# Changing a minibinder against GH12721, trial by trial

The binder covered a surface of GH12721, a protein from Drosophila grimshawi, made of short helical stretches and their neighboring loops. Lysines and arginines gave this surface much of its character, with tyrosines and isoleucines among them. All structures here were computed, and every outcome reflects a model's assessment of the interface rather than a measurement.

Target sequence, possibly one domain of the protein: MGNEYRIAKNVVLTRNSKEQFSKIKILNWVNETLESNLSRIKDLCTGAAYCNLMDILFPNLIQMRNVKFMGNQKIDYIKNFKLLQQGFNKLQVNVSFDIQELIKGNYRENYQFANWFKVFYDRNFESICKNYCAKKARGYQEIGMAISN

Starting binder, 92 residues: QLENLSPEELAEAVLLILANVDSVEDKEKFKKKLKEKFSKKQLKRFFERYENNEISEEMFDEMEKEAEKNIDGFVELAFKIADADDEELLKQ

A model of the two together, with the target as the first chain:
């Protein structure tokens, strides 16, 4: 029990933090890491990509069978973000994010969380994480895009 | 609170928002150009529009395309966003 998960490194970013990645860099990183085809920051509002990325860092933290990778309704997005939040709670990672705002797909909220998550990911990534196959972990499901305007 | 920020502080805040745009390579020159070309009121309006989710992802894509051409086109588009009325912005 006490060694089931690596100790997570917390990240705190403020409005004035200079650790920022462009949207293009964030999307390329997600797509290369997960073998996905997301085209917009809005596509992260489903929550599924974050769950897959978390499973790379901390295998078995999130019940991957419960993630709605191809969900197309806001209730699916809420479920994915709740799974992510439970994962952060288990790791004692103190991050605050507004699920109701994120699932709307608004750029500012989704970019800010995506950027925070990229910083968190980079600080917690270790060479052992390279032994993970993200596509296999999601049962070879595609990662769905957010519903278009 | 935004009314209490200096033009330098406002330009820095706008620069941090525009760091979303990868093609701005010389951020110090860009910050200087923002301070030279934008009034405090315009910088404040750009920041408020971002905070209110009034700047779409598509508008940021347009800014990235202009920055690839040259920095002046990027600045001009940022100018239009700061000065546009709400209805003109929504048509984007």
């Amino acid at each position: 029990m006490g060694n089931e998960y690596r100790i997570a490194k917390n990240v705190v970013l403020t409005r004035n933090s200079k650790e920022q990645f462009s949207k293009i860099k964030i999307l390329n990183w997600v797509n290369e890491t997960l073998e996905s085809n997301l085209s917009r920051i809005k596509d992260l509002c489903t929550g599924a990509a974050y769950c897959n990325l978390m499973d790379i860092l901390f295998p078995n933290l999130i019940q991957m069978r419960n993630v709605k990778f191809m969900g197309n309704q806001k209730i699916d997005y809420i479920k994915n973000f709740k799974l992510l939040q439970q994962g952060f709670n288990k790791l004692q990672v103190n991050v605050s994010f507004d699920i109701q705002e994120l699932i709307k797909g608004n750029y500012r909220e989704n970019y800010q969380f995506a950027n925070w998550f990229k910083v968190f990911y980079d600080r917690n990534f270790e060479s052992i994480c390279k032994n993970y196959c993200a596509k296999k972990a999601r049962g070879y499901q595609e990662i769905g895009m957010a519903i278009s305007n | 609170q935004l009314e209490n920020l200096s033009p330098e502080e406002l330009a820095e805040a706008v620069l941090l928002i525009l760091a979303n745009v990868d093609s701005v390579e010389d951020k110090e020159k860009f910050k200087k150009k923002l301070k030279e070309k934008f009034s405090k009121k315009q910088l404040k309006r750009f920041f408020e529009r971002y905070e209110n989710n009034e700047i779409s992802e598509e508008m940021f894509d347009e800014m990235e395309k202009e920055a690839e051409k040259n920095i002046d086109g990027f600045v001009e588009l940022a100018f239009k966003i700061a000065d546009a009325d709400d209805e003109e912005l929504l048509k984007q």

In the starting model, the binder's first helix lay by target Q20 and Y111, its third by R15, Y107 and R108, and its fourth by K23, I24, R40 to K42, and Y107. Each trial changed the best design so far and was compared with it.

## Trial 1: D22E and M59L

Binder D22, in a loop, lay against target K25 and formed a salt bridge with it. M59, in helix 4, had no lasting contact with the target. Together, the changes were predicted to be neutral, and the starting design was retained.

E22 touched and hydrogen-bonded to target S22 instead, while L59 stayed out of the interface. One polar contact may simply have replaced another.

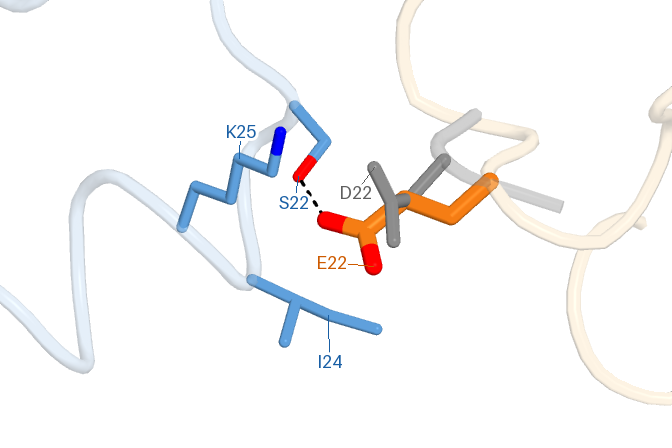
Close-up of D22E near target S22, I24 and K25, with the old side chain in gray, the new one in orange and target residues in blue. In every panel, a dashed line is a polar contact in that particular model; a bond that most other predictions lack is treated as absent in the text.

## Trial 2: E57L

Binder E57, in helix 4, nestled against target K23, R40, I41 and Y107. It formed a salt bridge with K23 and hydrogen bonds to the backbone of I41 and K42. Its replacement was predicted to be strongly deleterious and was discarded.

The model could not place this variant reliably. Leucine has neither a charge nor a side-chain hydrogen-bond acceptor, so it probably could not satisfy this positively charged site.

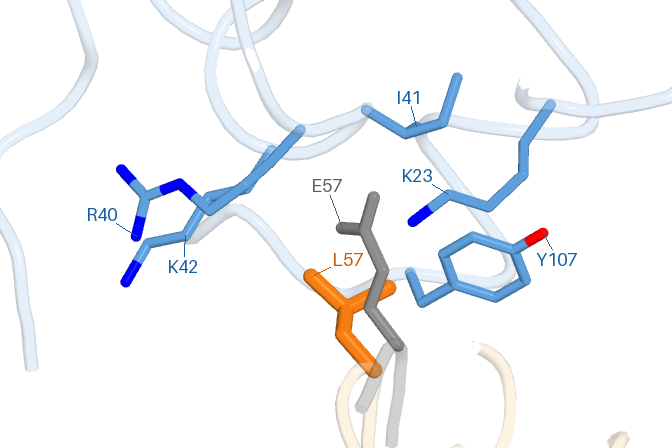
E57L laid onto the earlier design's pose, with target K23, R40, I41, K42 and Y107.

## Trial 3: F47Y

Binder F47, in helix 3, rested against target R15. The tyrosine variant was predicted to bind better and became the best design so far.

Y47 only grazed R15, while binder N20 gained packing against target Y107. A hydroxyl may suit the polar surroundings of an arginine, but the local contacts did not clearly explain the gain.

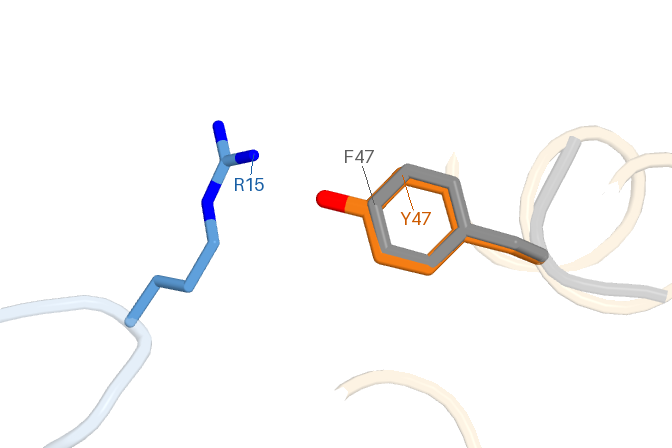
Close-up of F47Y beside target R15.

## Trial 4: I55M and E64D

Binder I55, in a loop, brushed target Y107, and E64, in helix 4, packed against target I24. The pair was predicted to destabilize the complex and was not kept.

M55 touched Y107 just as lightly, D64 hardly reached I24, and binder N53 lost its hydrogen bond to the backbone of target R108. The shorter aspartate may have cost packing, although either change could have disturbed N53.

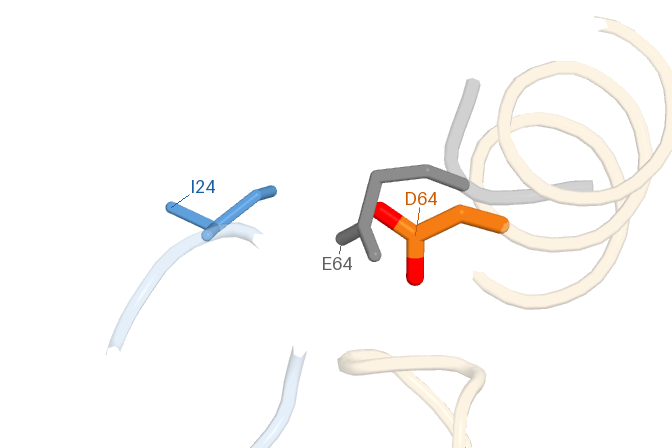
Close-up of E64D beside target I24.

## Trial 5: L16F, A19R and F60V

In the binder's first helix, L16 lay against target R15 and A19 against target Q20. F60, in helix 4, packed on target Y107. This variant was predicted to bind worse and was set aside.

F16 met target Q20, R19 found no stable partner, and V60 still touched Y107. Binder N20 lost its backbone hydrogen bond with target K23, along with its hydrogen bond and packing to Y107. Helix 1 may have sat less well, but no single change could be blamed.

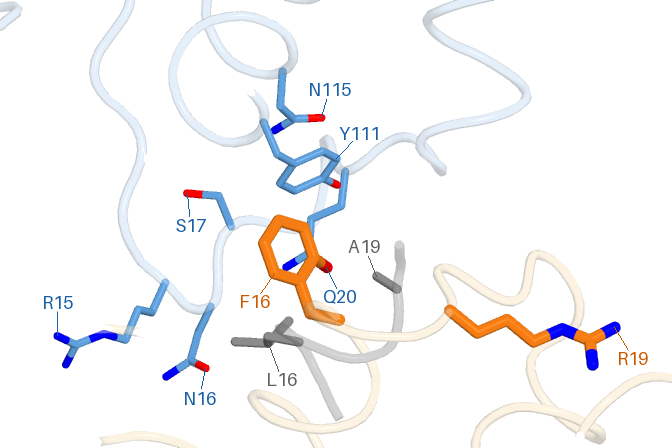
A19R and L16F with target R15, N16, S17, Q20, Y111 and N115.

## Trial 6: E57D

Binder E57 still joined target K23 to the backbone of I41 and K42, with R40 and Y107 alongside. Aspartate has the same charge but is one methylene shorter. The change was predicted to destabilize the complex severely, so glutamate stayed.

No dependable binding arrangement emerged. Charge alone was apparently insufficient, which suggested that side-chain length also mattered.

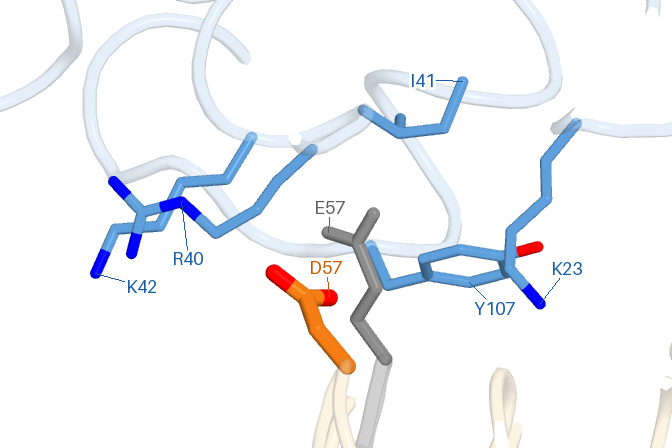
Close-up of E57D with target K23, R40, I41, K42 and Y107.

## Trial 7: A19R and N20Q

Binder A19 touched target Q20. Next to it in helix 1, N20 packed against target Y107 and Y111, hydrogen-bonded to Y107, and shared a backbone hydrogen bond with K23. The two changes were predicted to be highly beneficial and were carried forward.

Binder Q20 kept the asparagine's contacts, and R19 only skimmed target Q20 and S22. Elsewhere, binder L16 gained a backbone hydrogen bond to target Q20, and Y47 a hydrogen bond to R15. The longer side chains may have let the binder settle more favorably, but their separate contributions were unknown.

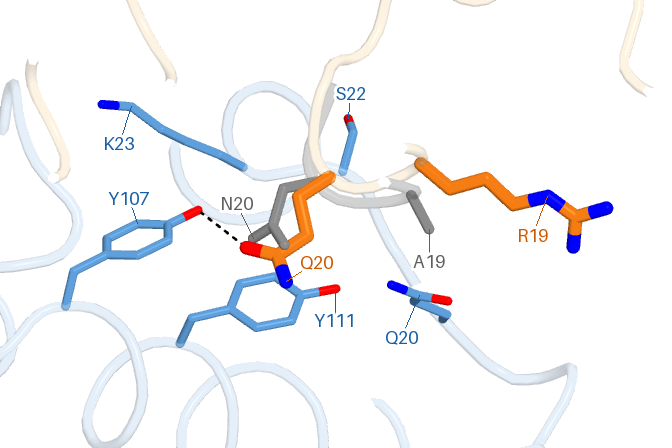
N20Q and A19R with target Q20, S22, K23, Y107 and Y111.

## Trial 8: N53H

From the loop after helix 3, binder N53 packed against target N106 and hydrogen-bonded to E109 and the backbone of R108. With histidine there, the design was predicted to bind much worse, and the change was rejected.

The binder shifted on the target, leaving H53 without a persistent contact. Binder Y47 lost its hydrogen bond to R15, and Y50 its packing on Y107. A compact amide can both donate and accept hydrogen bonds, and the bulkier ring probably could not reproduce its geometry.

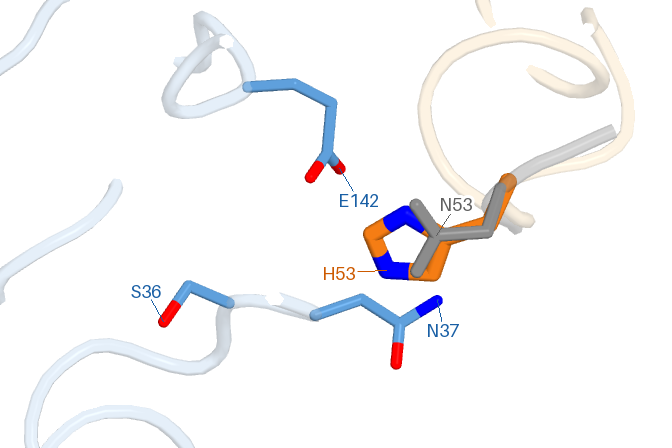
N53H, with the old binder laid onto the new pose and target S36, N37 and E142 drawn.

## Trial 9: L16F, D22A and S56T

Binder L16 touched target N16 and made a backbone hydrogen bond to target Q20. D22 hydrogen-bonded to target S22, packed against S22 and I24, and paired with K25. S56, in a loop, had no regular target partner. The combination was predicted to stabilize the complex and became the best design so far.

F16 kept the backbone bond and spread across target R15, Q20, Y111 and Q112. Binder E12 came to touch target N16, and R19 gained hydrogen bonds to target Q20 and the backbone of K18. Neither A22 nor T56 engaged the target, and binder Y50 left Y107.

The broad aromatic ring plausibly helped, though it was not tested alone and had also appeared in the unfavorable combination of trial 5.

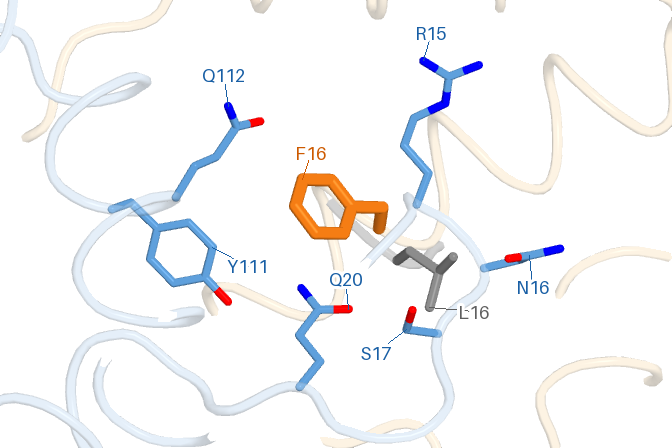
L16F with target R15, N16, S17, Q20, Y111 and Q112.

## Trial 10: E57D and F60V

Both positions faced target Y107 from binder helix 4, and E57 also held its polar links to K23, I41 and K42. The double change was predicted to be markedly deleterious and was dropped.

D57 retained only a hydrogen bond to the I41 backbone, while V60 touched K23 and Y107. Binder E64 picked up a salt bridge with K23, but several helix 1 contacts disappeared. The shortened acid could account for the loss, leaving valine's share uncertain.

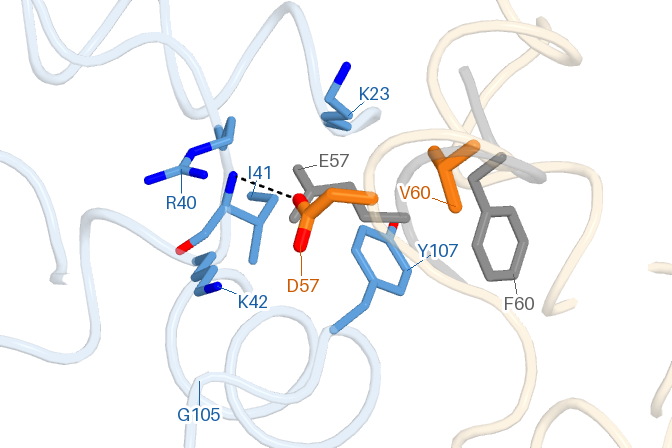
E57D and F60V with target K23, R40, I41, K42, G105 and Y107.

## Trial 11: E57D

The change from trial 6 was now made in the design carrying F16, R19 and Q20, where binder E57 had its original contacts around target K23. Binding was again predicted to be far worse, and E57 remained.

D57 made only glancing contact with target R40, K42 and Y107. Binder Y50 regained packing on Y107 but lost a hydrogen bond to Q112. The remodeled first helix apparently could not compensate for the shorter side chain.

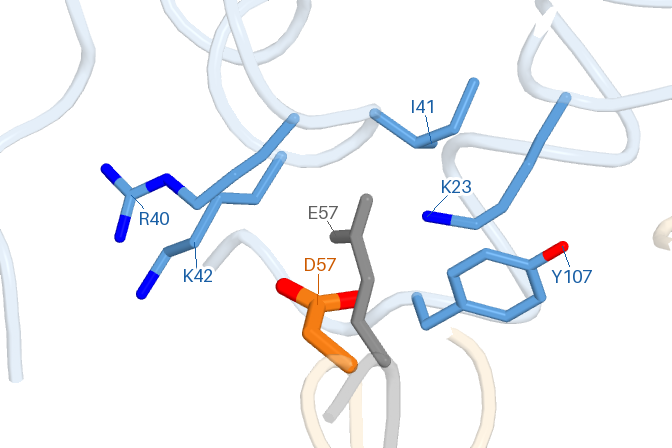
Close-up of E57D among target K23, R40, I41, K42 and Y107.

## Trial 12: E12D, E57D and D86E

Binder E12, in helix 1, leaned on target N16, and E57 occupied the site between K23 and I41. D86, in a loop, had no sustained target contact. These changes were predicted to destabilize the complex greatly and were not adopted.

D12 scarcely touched target R15 and N16, D57 kept only packing against Y107, and E86 remained uninvolved. Since E57D alone had been so costly, it was the likeliest cause.

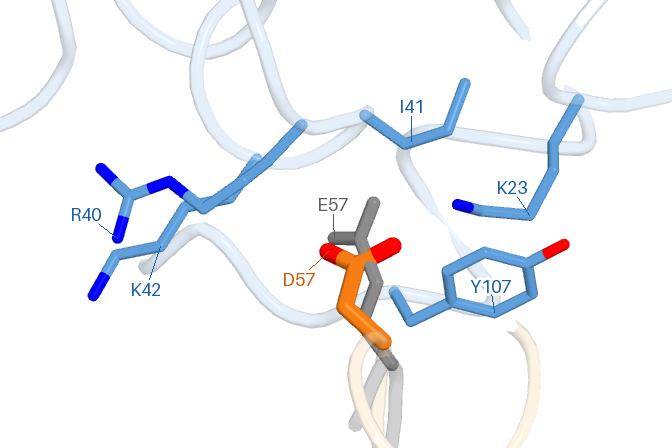
E57D shown against target K23, R40, I41, K42 and Y107.

## Trial 13: E57D and E66V

Of these helix 4 glutamates, binder E57 bonded to target K23, I41 and K42, whereas E66 made no consistent target contact. The variant was predicted to bind much worse, leaving the best design so far unchanged.

D57 merely brushed target K42 and Y107, and V66 found no partner. Binder E64 paired with K23, but a salt bridge from elsewhere apparently could not replace the full set of E57 interactions.

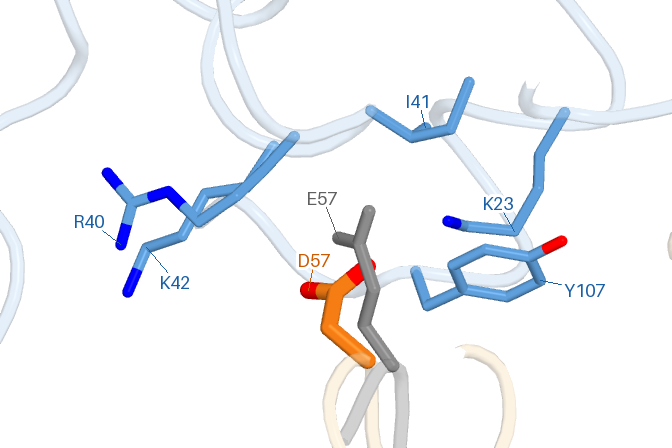
The E57D change beside target K23, R40, I41, K42 and Y107.

## Trial 14: F16L and Y47F

Binder F16 covered target R15, Q20, Y111 and Q112, while Y47 lightly touched R15. Restoring both starting residues was predicted to be deleterious, so F16 and Y47 were retained.

L16 kept only the backbone hydrogen bond to target Q20, and F47 had no lasting contact. Binder E12, R19 and Y50 also lost interactions. The result agreed with trials 3 and 9 and fitted a role for aromatic packing at position 16, without separating the two changes.

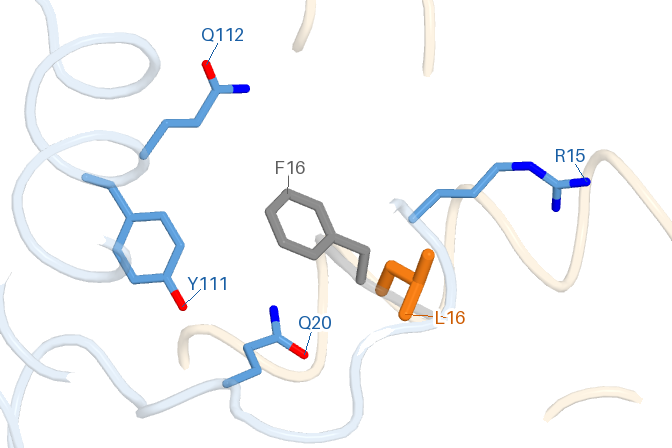
F16L with target R15, Q20, Y111 and Q112.

## Trial 15: F16K and N53G

Binder F16 lay on the patch around target Y111, and N53 engaged target N106, R108 and E109. Replacing both was predicted to destabilize the complex heavily, and the variant was discarded.

The binder moved to a different position. K16 hydrogen-bonded to the backbone of target T14 and R15 and kept the backbone bond to Q20, but the ring's packing was gone. G53 had no stable contact. As with histidine, losing the amide may have loosened the loop's hold, although lysine could also have contributed.

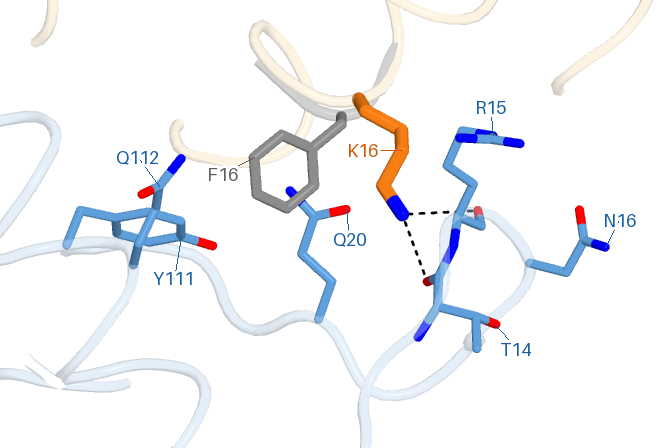
F16K with target T14, R15, N16, Q20, Y111 and Q112.

## Trial 16: R19K and Q20N

Binder R19 packed against and hydrogen-bonded to target Q20, and also bonded to the backbone of K18. Binder Q20 hydrogen-bonded to target Y107, rested on Y111, and shared a backbone bond with K23. The pair of changes was predicted to be strongly deleterious and was not carried forward.

K19 still touched target Q20 but made neither hydrogen bond, while N20 preserved the glutamine's contacts. Binder E12 lost target N16, and F16 and Y50 lost Q112. Arginine's branched tip may bridge partners that lysine cannot, though a subtler effect at position 20 remained possible.

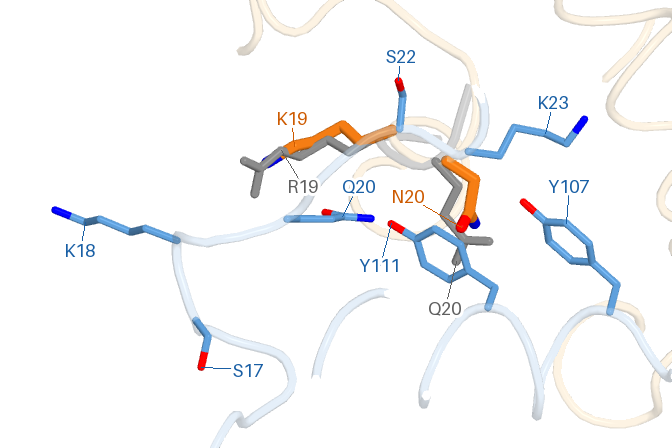
Q20N and R19K with target S17, K18, Q20, S22, K23, Y107 and Y111.

## Trial 17: E12D, E57D and F60V

Binder E12 touched target N16, F60 lay on Y107, and E57 combined packing with polar bonds around K23 and I41. With all three shortened, the design was predicted to bind far worse and was rejected.

D12 only grazed target R15, and V60 stayed against Y107. Here D57 kept the salt bridge to K23 and the hydrogen bonds to the I41 and K42 backbone, yet lost the glutamate's packing. Binder F16, R19 and Y50 lost contacts too. Aspartate could therefore reach these polar partners, but perhaps only at the expense of the surrounding fit.

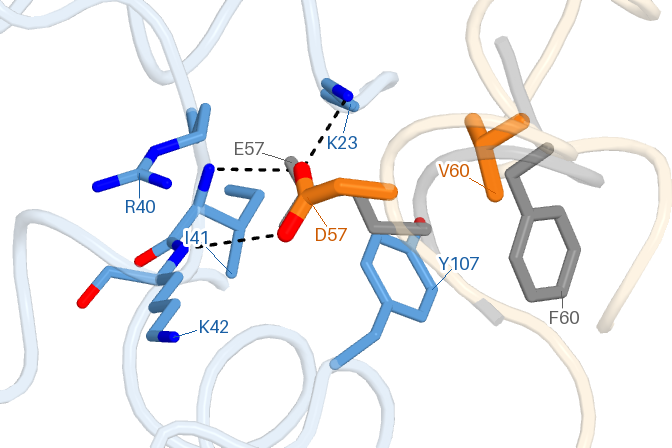
E57D and F60V beside target K23, R40, I41, K42 and Y107.

## The resulting design

The best design overall came from trial 9 and carried L16F, A19R, N20Q, D22A, F47Y and S56T. It was predicted to bind far better than the starting design, with a confidently modeled interface.

Final binder: QLENLSPEELAEAVLFILRQVASVEDKEKFKKKLKEKFSKKQLKRFYERYENNEITEEMFDEMEKEAEKNIDGFVELAFKIADADDEELLKQ

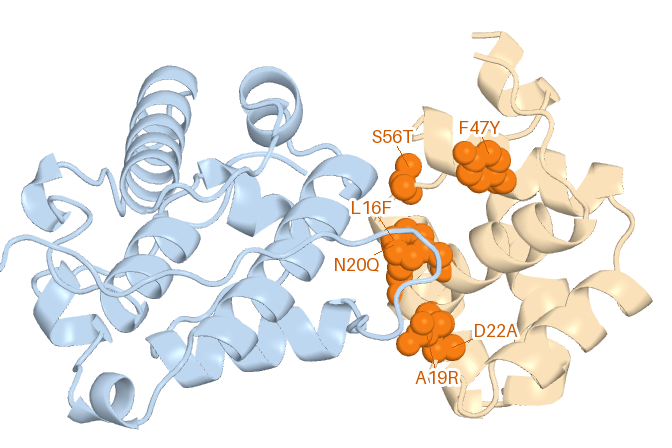
The whole final complex, with the target in pale blue, the binder in pale orange and side chains that differ from the start as orange spheres.

## What this target wants from a binder

The predictions most clearly favored glutamate at binder position 57, long enough to pack against target K23, R40, I41 and Y107 while bonding to K23 and the backbone of I41 and K42. They also favored asparagine at position 53, a compact amide facing target N106, R108 and E109.

Along helix 1, the favored combination was an aromatic F16 across target R15, Q20, Y111 and Q112, an arginine at 19 hydrogen-bonding to the target loop, and a glutamine at 20 beside Y107 and Y111. These preferences came from grouped changes and were less certain individually. Tyrosine at 47 was favored over phenylalanine in a direct comparison.

Binder Y50 and E51 against target R108, F60 against Y107, D61 against K23 and E64 against I24 supported the modeled interface, though none was changed alone. Position 22 appeared tolerant, and its salt bridge dispensable.

Above all, the predictions argued against leucine or aspartate at 57 and histidine at 53. More tentatively, they discouraged glycine at 53 and giving up the ring at 16 or the arginine and glutamine pair at 19 and 20. On this surface, preserving a side chain's charge without its length and shape was often not enough to preserve predicted binding.